The target was a peptide maturation system acyl carrier-related protein from Dorea longicatena. Its site was largely helical, with exposed nonpolar side chains bordered by charged residues and loops.

Target sequence: MNEEEKLKQIIIKVGGDYEYIRAHPKEKLLGRKIGLWARDLLIIYFEIKKELNINIPENMIINGEFDTYEGIEKIVMDN

Starting nanobody (VHH): QVQLVESGGGLVQAGDSLRLSCAASGRLSGPQFFGWFRQALGKEREFVAVIDNSDGGTYYTDSVKGRFTISRDNAKNTVYLQMNSLKPEDTAVYYCARIRMFFGGVTDSGGIRFYWGQGTQVTVSS

Structure prediction before any mutation:
């Protein structure tokens, strides 16, 4: 199973509308249109590290790269 | 500043139970989560369990679901990890963490900040 499919399953697991989210990669995940919660982003962070076996430094997340699907996808693909 | 002190670790046999405690001190402000993480020798620190301080909601890594329970005592400002049916693969240093999430504004970047305790060793032998 490739990284894109794993990321899809993680987003679905937290209740995200994956097709909408992927189609709007610059939309804020916590914004009204997508409507994820702080806890959802935290779970996505943990699941990416586990399921994709990626070491994500905490400072990368602090710099706001986890705010959008585009940011998360870049983290996944660049590792 | 917030201090976290873990306790309750030790050497046990497979199948045993242990309860870890994490006492938090200092002034806490804003939305926060508390979690348990573990680091086995030669491996990276991994997520075990998290509790949302606002509503008590919990989330667990798959390998511990049904065996471990995270809970909180607000009066004692203490977070617990009840570990049942322990296995040798649960052997690790267990860390308590305070987790804060910051969401970006006009001038600020969003992110996740972890504040770690010193850790407590759990060793499970057969």
């Amino acid at each position: 199973m490739n990284e894109e499919e794993k990321l899809k399953q993680i987003i679905i697991k937290v209740g995200g509308d994956y097709e909408y989210i992927r189609a709007h990669p610059k939309e804020k995940l916590l914004g009204r249109k997508i409507g994820l919660w702080a806890r959802d982003l935290l779970i996505i962070y943990f699941e990416i590290k586990k399921e994709l076996n990626i070491n994500i430094p905490e400072n990368m997340i602090i710099n706001g790269e986890f705010d959008t699907y585009e940011g998360i996808e870049k983290i996944v693909m660049d590792n | 500043q917030v201090q976290l002190v873990e306790s309750g670790g030790g050497l046990v046999q497979a199948g045993d139970s242990l309860r870890l405690s994490c006492a938090a001190s200092g002034r806490l402000s804003g939305p926060q989560f508390f979690g348990w993480f573990r680091q086995a020798l030669g491996k990276e620190r991994e997520f075990v369990a998290v509790i949302d301080n606002s509503d008590g909601g919990t989330y667990y890594t798959d390998s511990v679901k049904g065996r471990f329970t995270i809970s909180r005592d607000n009066a004692k400002n203490t977070v617990y990890l009840q570990m049942n049916s322990l296995k040798p693969e649960d052997t690790a240093v267990y860390y308590c963490a305070r987790i804060r999430m910051f969401f970006g504004g006009v001038t600020d970047s969003g992110g996740i900040r972890f504040y770690w305790g010193q850790g407590t060793q759990v060793t499970v032998s057969s």

Numbering is sequential along each chain, without an antibody scheme. All structures and outcomes were predictions about the interface, and none was checked by experiment.

In the starting model, binder F37, F47, V50 and F114 surrounded target F46, while binder F33, I99, M101 and I112 met target L42. Binder D52 and D55 formed salt bridges with target R39.

## Design 1: V50F

V50F, in CDR2, was computed to be favorable and became the current lead. Valine had reached only target F46, whereas phenylalanine also lay against target R39, L42 and I43. The larger ring probably filled spare room over this mostly nonpolar surface.

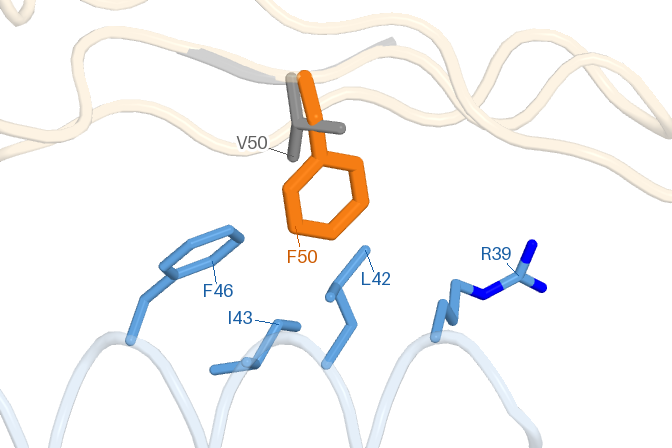
V50F beside target R39, L42, I43 and F46, with the old side chain gray, the new one orange and target residues blue. These views use one predicted model apiece and draw its polar contacts as dashes; the text counts only contacts that most of the models share.

## Design 2: D52E/S109H

D52E/S109H was computed to be neutral and was not kept. The longer acid at binder position 52 preserved the salt bridge to target R39. In CDR3, serine had grazed target I62, and histidine instead rested on target G64.

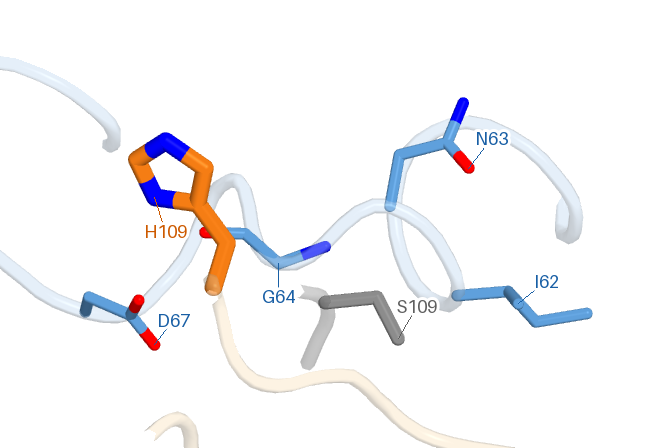
S109H with target I62, N63, G64 and D67.

## Design 3: G110V

G110V made no appreciable computed difference, so the current lead stood. This CDR3 glycine had formed backbone hydrogen bonds with target I62 and G64. Valine exchanged them for one to target D67 and packing against target L41, while binder M101 lost target L42. Gains and losses may have cancelled.

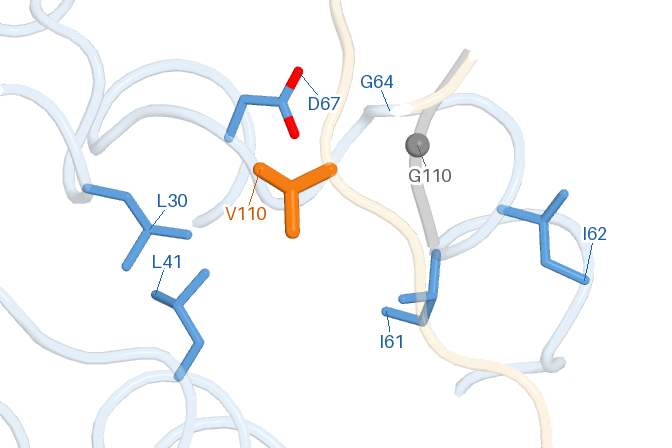
G110V among target L41, I62, G64 and D67.

## Design 4: F33R/Y59S/F114E

F33R/Y59S/F114E was computed to be strongly unfavorable. Binder F33 in CDR1 had covered target A38, R39 and L42, and binder F114 in CDR3 had covered target Y45, F46 and E58. In CDR2, Y59 had met target I43 and hydrogen-bonded to target K13 and E47. The variant could not be placed reliably, plausibly because three aromatic contacts were removed together.

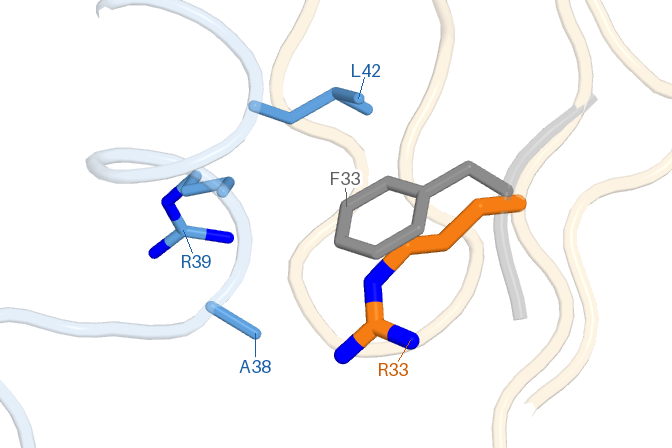
F33R near target A38, R39 and L42, with the variant laid onto the earlier design's pose.

## Design 5: G111V/F114W

The CDR3 pair G111V/F114W was computed to be unfavorable. Glycine had skimmed target I61 and I62, and phenylalanine had sat against target Y45 and F46. Added bulk may have crowded the loop, but no dependable pose emerged to show it.

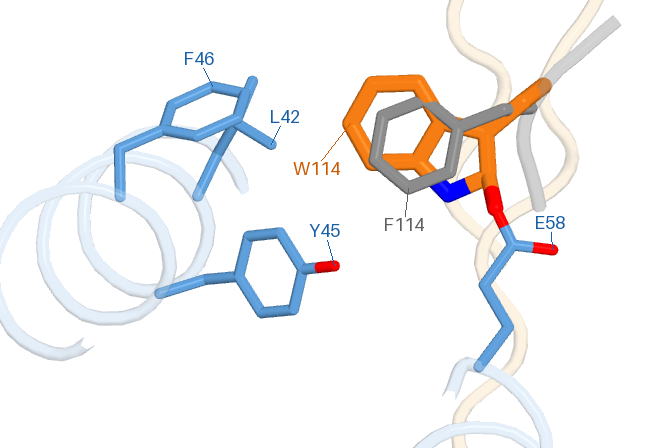
F114W with target L42, Y45, F46 and E58.

## Design 6: F33H/D55E/G110I

F33H/D55E/G110I was also computed to be unfavorable. It altered the ring over target L42, an acid paired with target R39, and the glycine bonded to target I62 and G64. The new arrangement was too uncertain to reveal which substitution mattered.

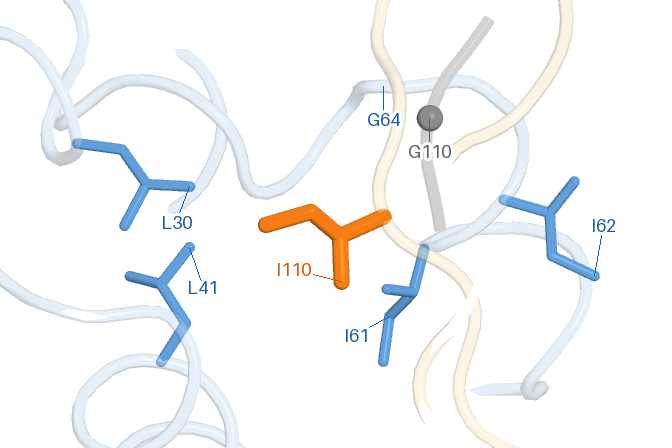
G110I near target L41, I61, I62 and G64.

## Design 7: M101V/S109H/G110V

Computed to be favorable, M101V/S109H/G110V joined V50F in the current lead. Binder H109 replaced serine's glancing contact with packing on target G64 and D67 and a hydrogen bond to the latter. Binder V110 met target L41 and F66, and its backbone bonded to target D67. The shorter V101 kept target A38 but gave up L41 and L42. Elsewhere, binder D108 gained a backbone hydrogen bond to target K28, and binder F103 lost target A38.

S109H and G110V had each appeared in a neutral design, so the substitutions may have cooperated, although M101V was never tested alone.

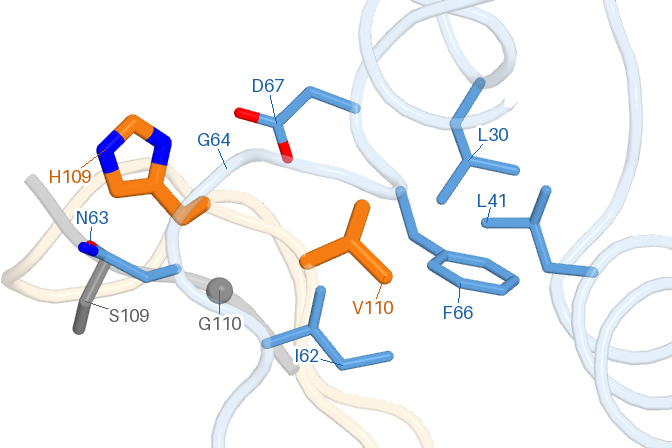
G110V and S109H with target L41, G64, F66 and D67.

## Design 8: V101Y/V110Y

V101Y/V110Y was computed to be unfavorable. Binder Y101 still touched target A38, but Y110 moved to target L30, giving up target L41, F66 and the bond to D67. Binder H109 also stopped packing against target D67. Tyrosine was perhaps too large for the space V110 had occupied.

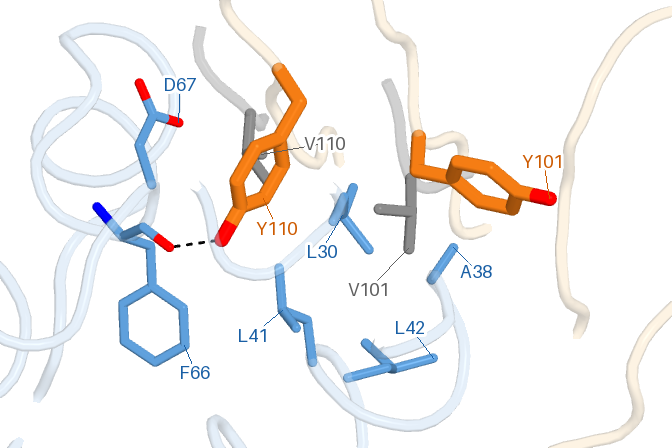
V110Y and V101Y among target L30, A38, L41, F66 and D67.

## Design 9: R113G/F114M

For R113G/F114M, the computed result was unfavorable. Binder R113 had little contact to lose. Methionine at 114 kept target F46 but lost target Y45, E58 and a backbone hydrogen bond to target N59, suggesting that a flexible chain covered this patch less well than a ring.

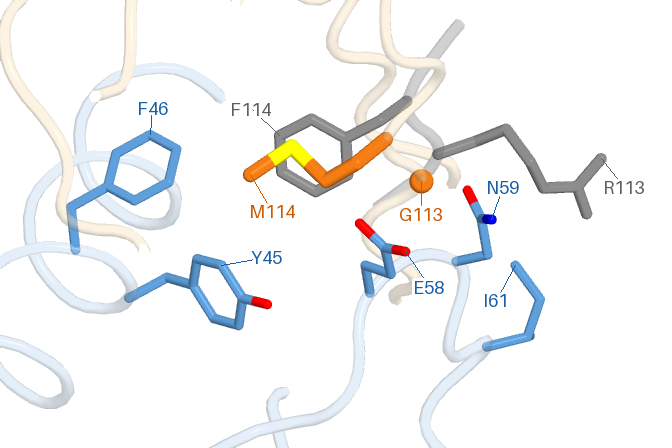
F114M and R113G beside target Y45, F46, E58, N59 and I61.

## Design 10: D52Q/Y59W/F114K

D52Q/Y59W/F114K was computed to be strongly unfavorable. Uncharged glutamine lost the salt bridge to target R39, and tryptophan kept target I43 without bonding to target E47. Lysine traded aromatic packing for a hydrogen bond to target Y45 and a salt bridge to target E58, which apparently could not offset the losses.

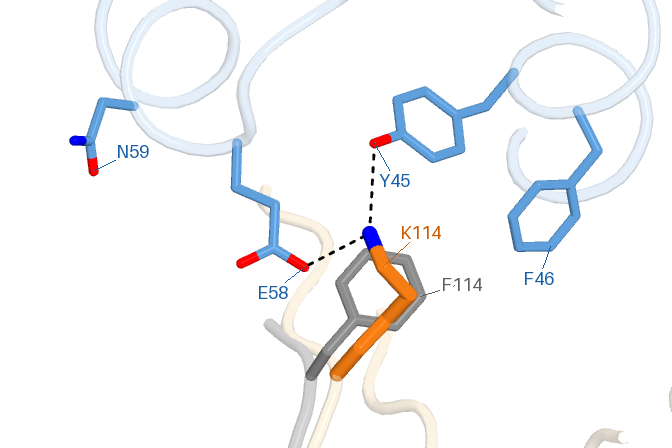
F114K with target Y45, F46, E58 and N59.

## Design 11: Y59D

On its own, Y59D was computed to be unfavorable. Aspartate still touched target I43, but it put a negative charge near target E47, where tyrosine had made a hydrogen bond. Replacing that bond with repulsion was a likely cause, although contacts elsewhere also shifted.

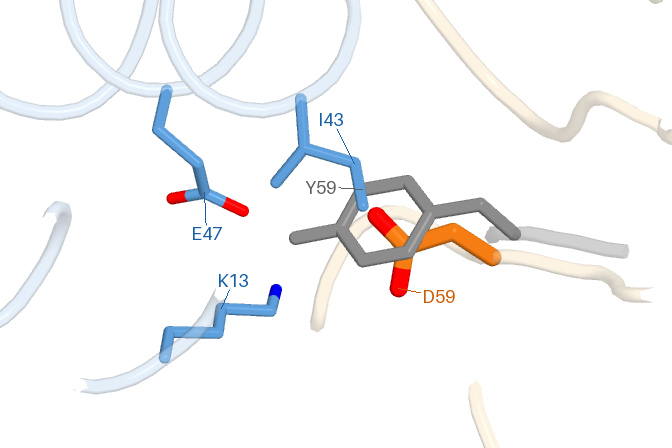
Y59D near target K13, I43 and E47.

## Design 12: F50V/H109P/V110G

The computed effect of F50V/H109P/V110G was strongly unfavorable. Binder position 50 again reached only target F46. Proline lay along target I62, N63 and G64 but could not donate histidine's hydrogen bond to target D67. Glycine kept its backbone bond there while losing target L41 and F66. Much of the packing gained earlier was thus undone.

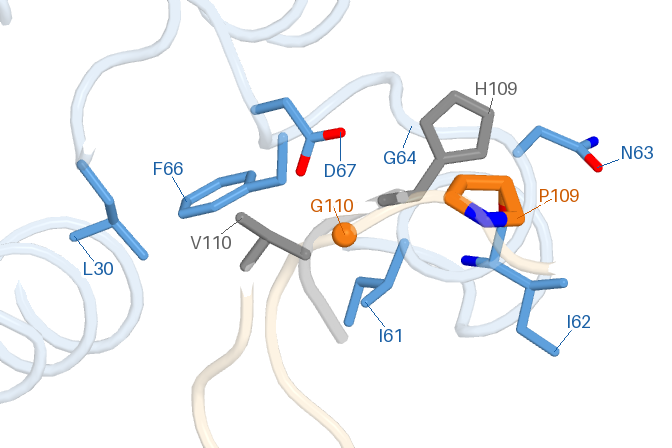
V110G and H109P with target I62, N63, G64, F66 and D67.

## Design 13: R113Q

R113Q was computed to be neutral and was not carried forward. Arginine had only brushed target N59 and I61, and glutamine only brushed target E58, consistent with a CDR3 side chain that contributed little.

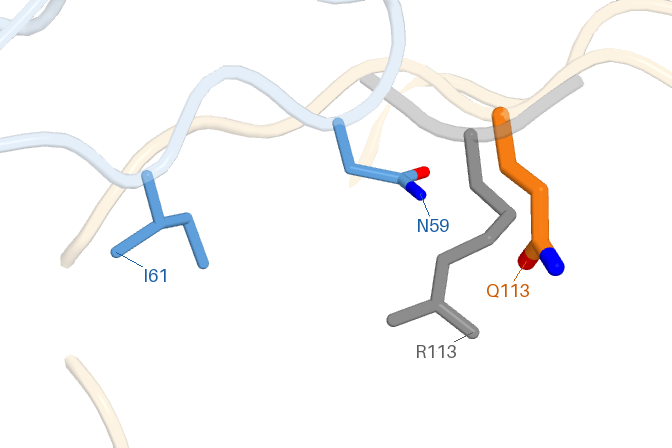
R113Q beside target N59 and I61.

## Design 14: I112F/R113Y/F114T

I112F/R113Y/F114T was computed to be unfavorable. Binder F112 kept target L42 and exchanged target Y45 and I62 for L41 and I61, while binder Y113 picked up target I62. Threonine hydrogen-bonded to target E58 but lost target Y45 and F46. The neighboring rings seemingly could not replace the one at 114.

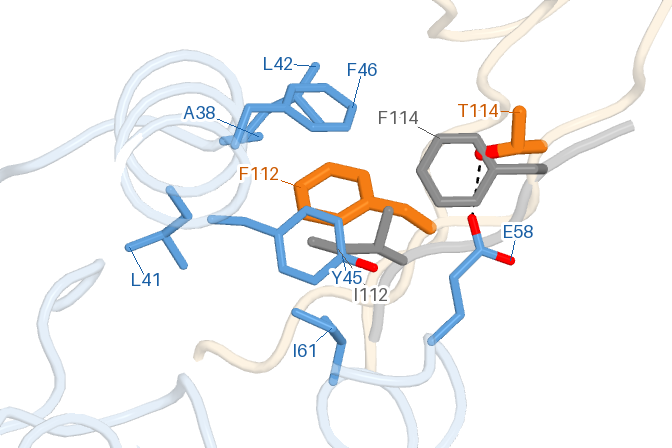
I112F and F114T among target L41, L42, Y45, F46, E58 and I61.

## Design 15: G57D/F114N

G57D/F114N was likewise computed to be unfavorable. In CDR2, aspartate, like glycine, scarcely reached target R39. Asparagine lost the packing on target Y45 and F46 and only grazed target E58 and N59, making it the likelier cause.

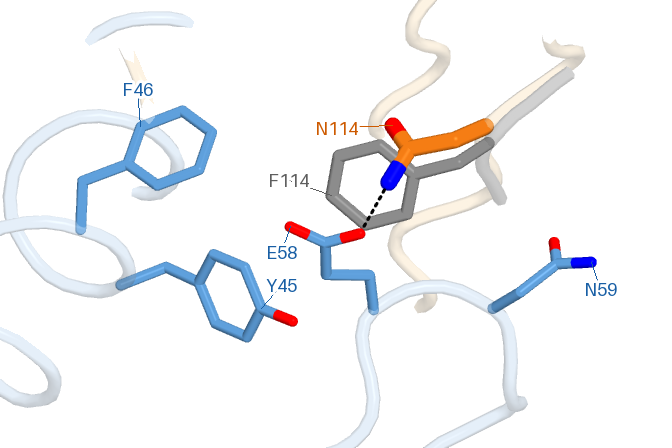
F114N with target Y45, F46, E58 and N59.

## Design 16: F33M/F103L/D108Y

Together, F33M/F103L/D108Y was computed to be unfavorable. Methionine retained target L42 but lost A38 and R39. In CDR3, leucine loosened the contact with target L30, and tyrosine lacked the backbone bond to target K28. Any of these losses could have contributed.

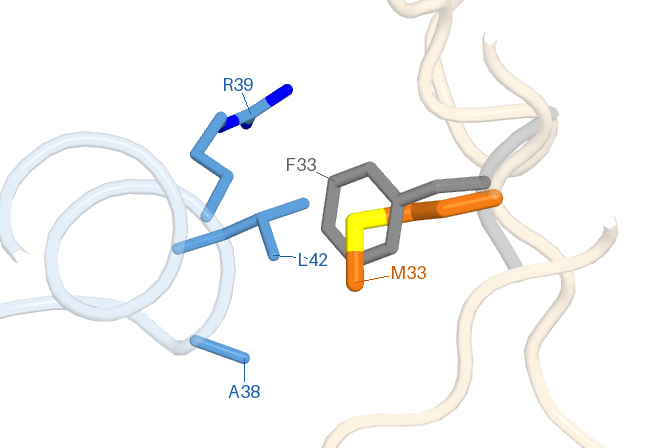
F33M beside target A38, R39 and L42.

## Design 17: D52E/G104E

D52E/G104E was computed to be favorable, and both substitutions entered the current lead. Binder E52 kept the salt bridge to target R39 and, being longer, also packed against it. CDR3 position 104 had no consistent contact before or after. Binder H109 gained target I62, while binder D108 lost its bond to target K28 and binder W116 left target E58. Since D52E had appeared in a neutral design, the contacts did not fully explain the gain.

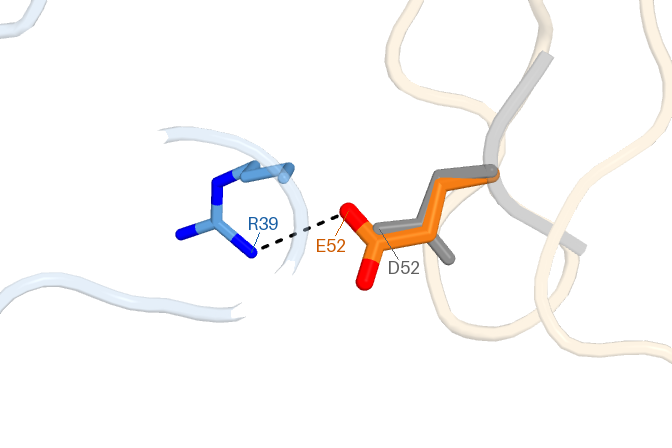
D52E with target R39.

## Design 18: F50Y/E52N/D108W

F50Y/E52N/D108W was computed to be strongly unfavorable. Tyrosine hydrogen-bonded to the backbone of target R39 but lost target F46, and asparagine gave up the salt bridge. New backbone bonds from binder T107 and W108 to target K28 apparently did not compensate.

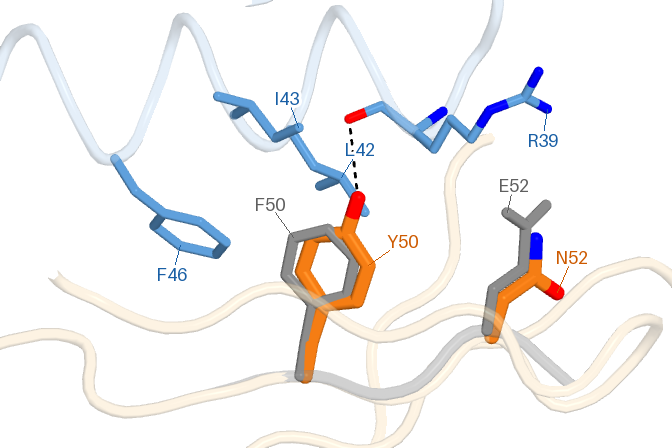
F50Y and E52N near target R39, L42, I43 and F46.

## Design 19: Y59L/F102V/R113M

Y59L/F102V/R113M had a strongly unfavorable computed outcome. Leucine lacked the hydroxyl that had bonded to target E47, and valine removed a CDR3 ring from target I62, whereas binder R113 had been marginal. With no trustworthy pose, the cause remained uncertain.

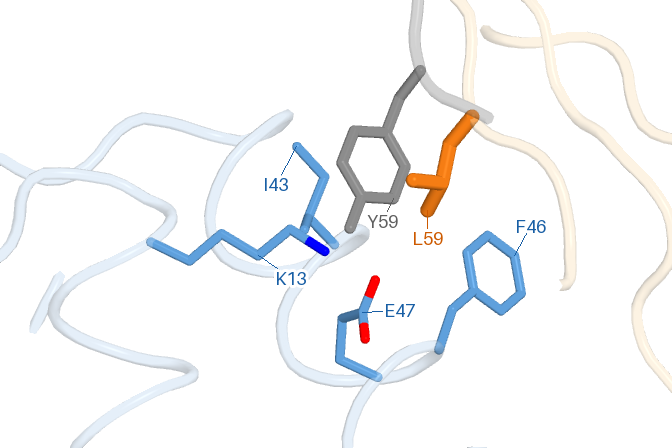
Y59L with target K13, I43, F46 and E47.

## The resulting nanobody

Design 17 was the best overall, carrying V50F/D52E/M101V/G104E/S109H/G110V. It was computed to be far more favorable than the start, with a confidently predicted interface.

Final sequence: QVQLVESGGGLVQAGDSLRLSCAASGRLSGPQFFGWFRQALGKEREFVAFIENSDGGTYYTDSVKGRFTISRDNAKNTVYLQMNSLKPEDTAVYYCARIRVFFEGVTDHVGIRFYWGQGTQVTVSS

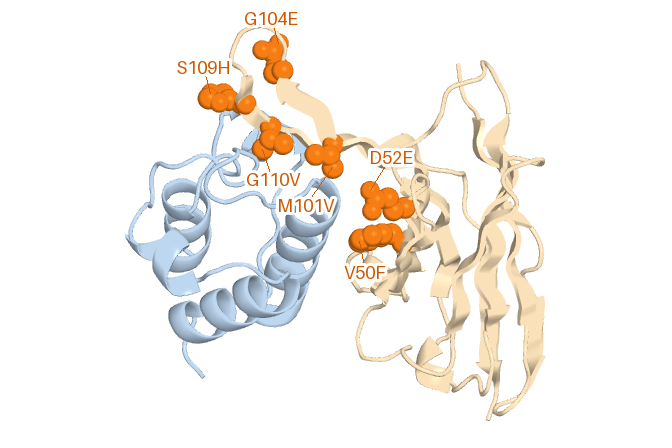
The whole final complex, with the target pale blue, the binder pale orange and side chains that differ from the start as orange spheres.

The predictions favored aromatic cover of the target's helical surface around L42, I43, Y45 and F46, supplied by phenylalanines at binder positions 33, 50 and 114. Only F50 was tested alone, but every design that replaced F33 or F114 fared worse. At the charged border, they favored an acid at binder position 52 for target R39 and tyrosine at 59 for target E47. In CDR3, they favored V101, H109 and V110 as a set, combining compact packing on target A38, L41 and F66 with hydrogen bonds to target D67. Binder position 113 tolerated glutamine.

The predictions argued against placing an acid beside target E47. Less directly, through combined substitutions, they also discouraged removing the charge at binder position 52, putting tyrosines at 101 and 110, and trading ring packing on target Y45 and F46 for polar contacts.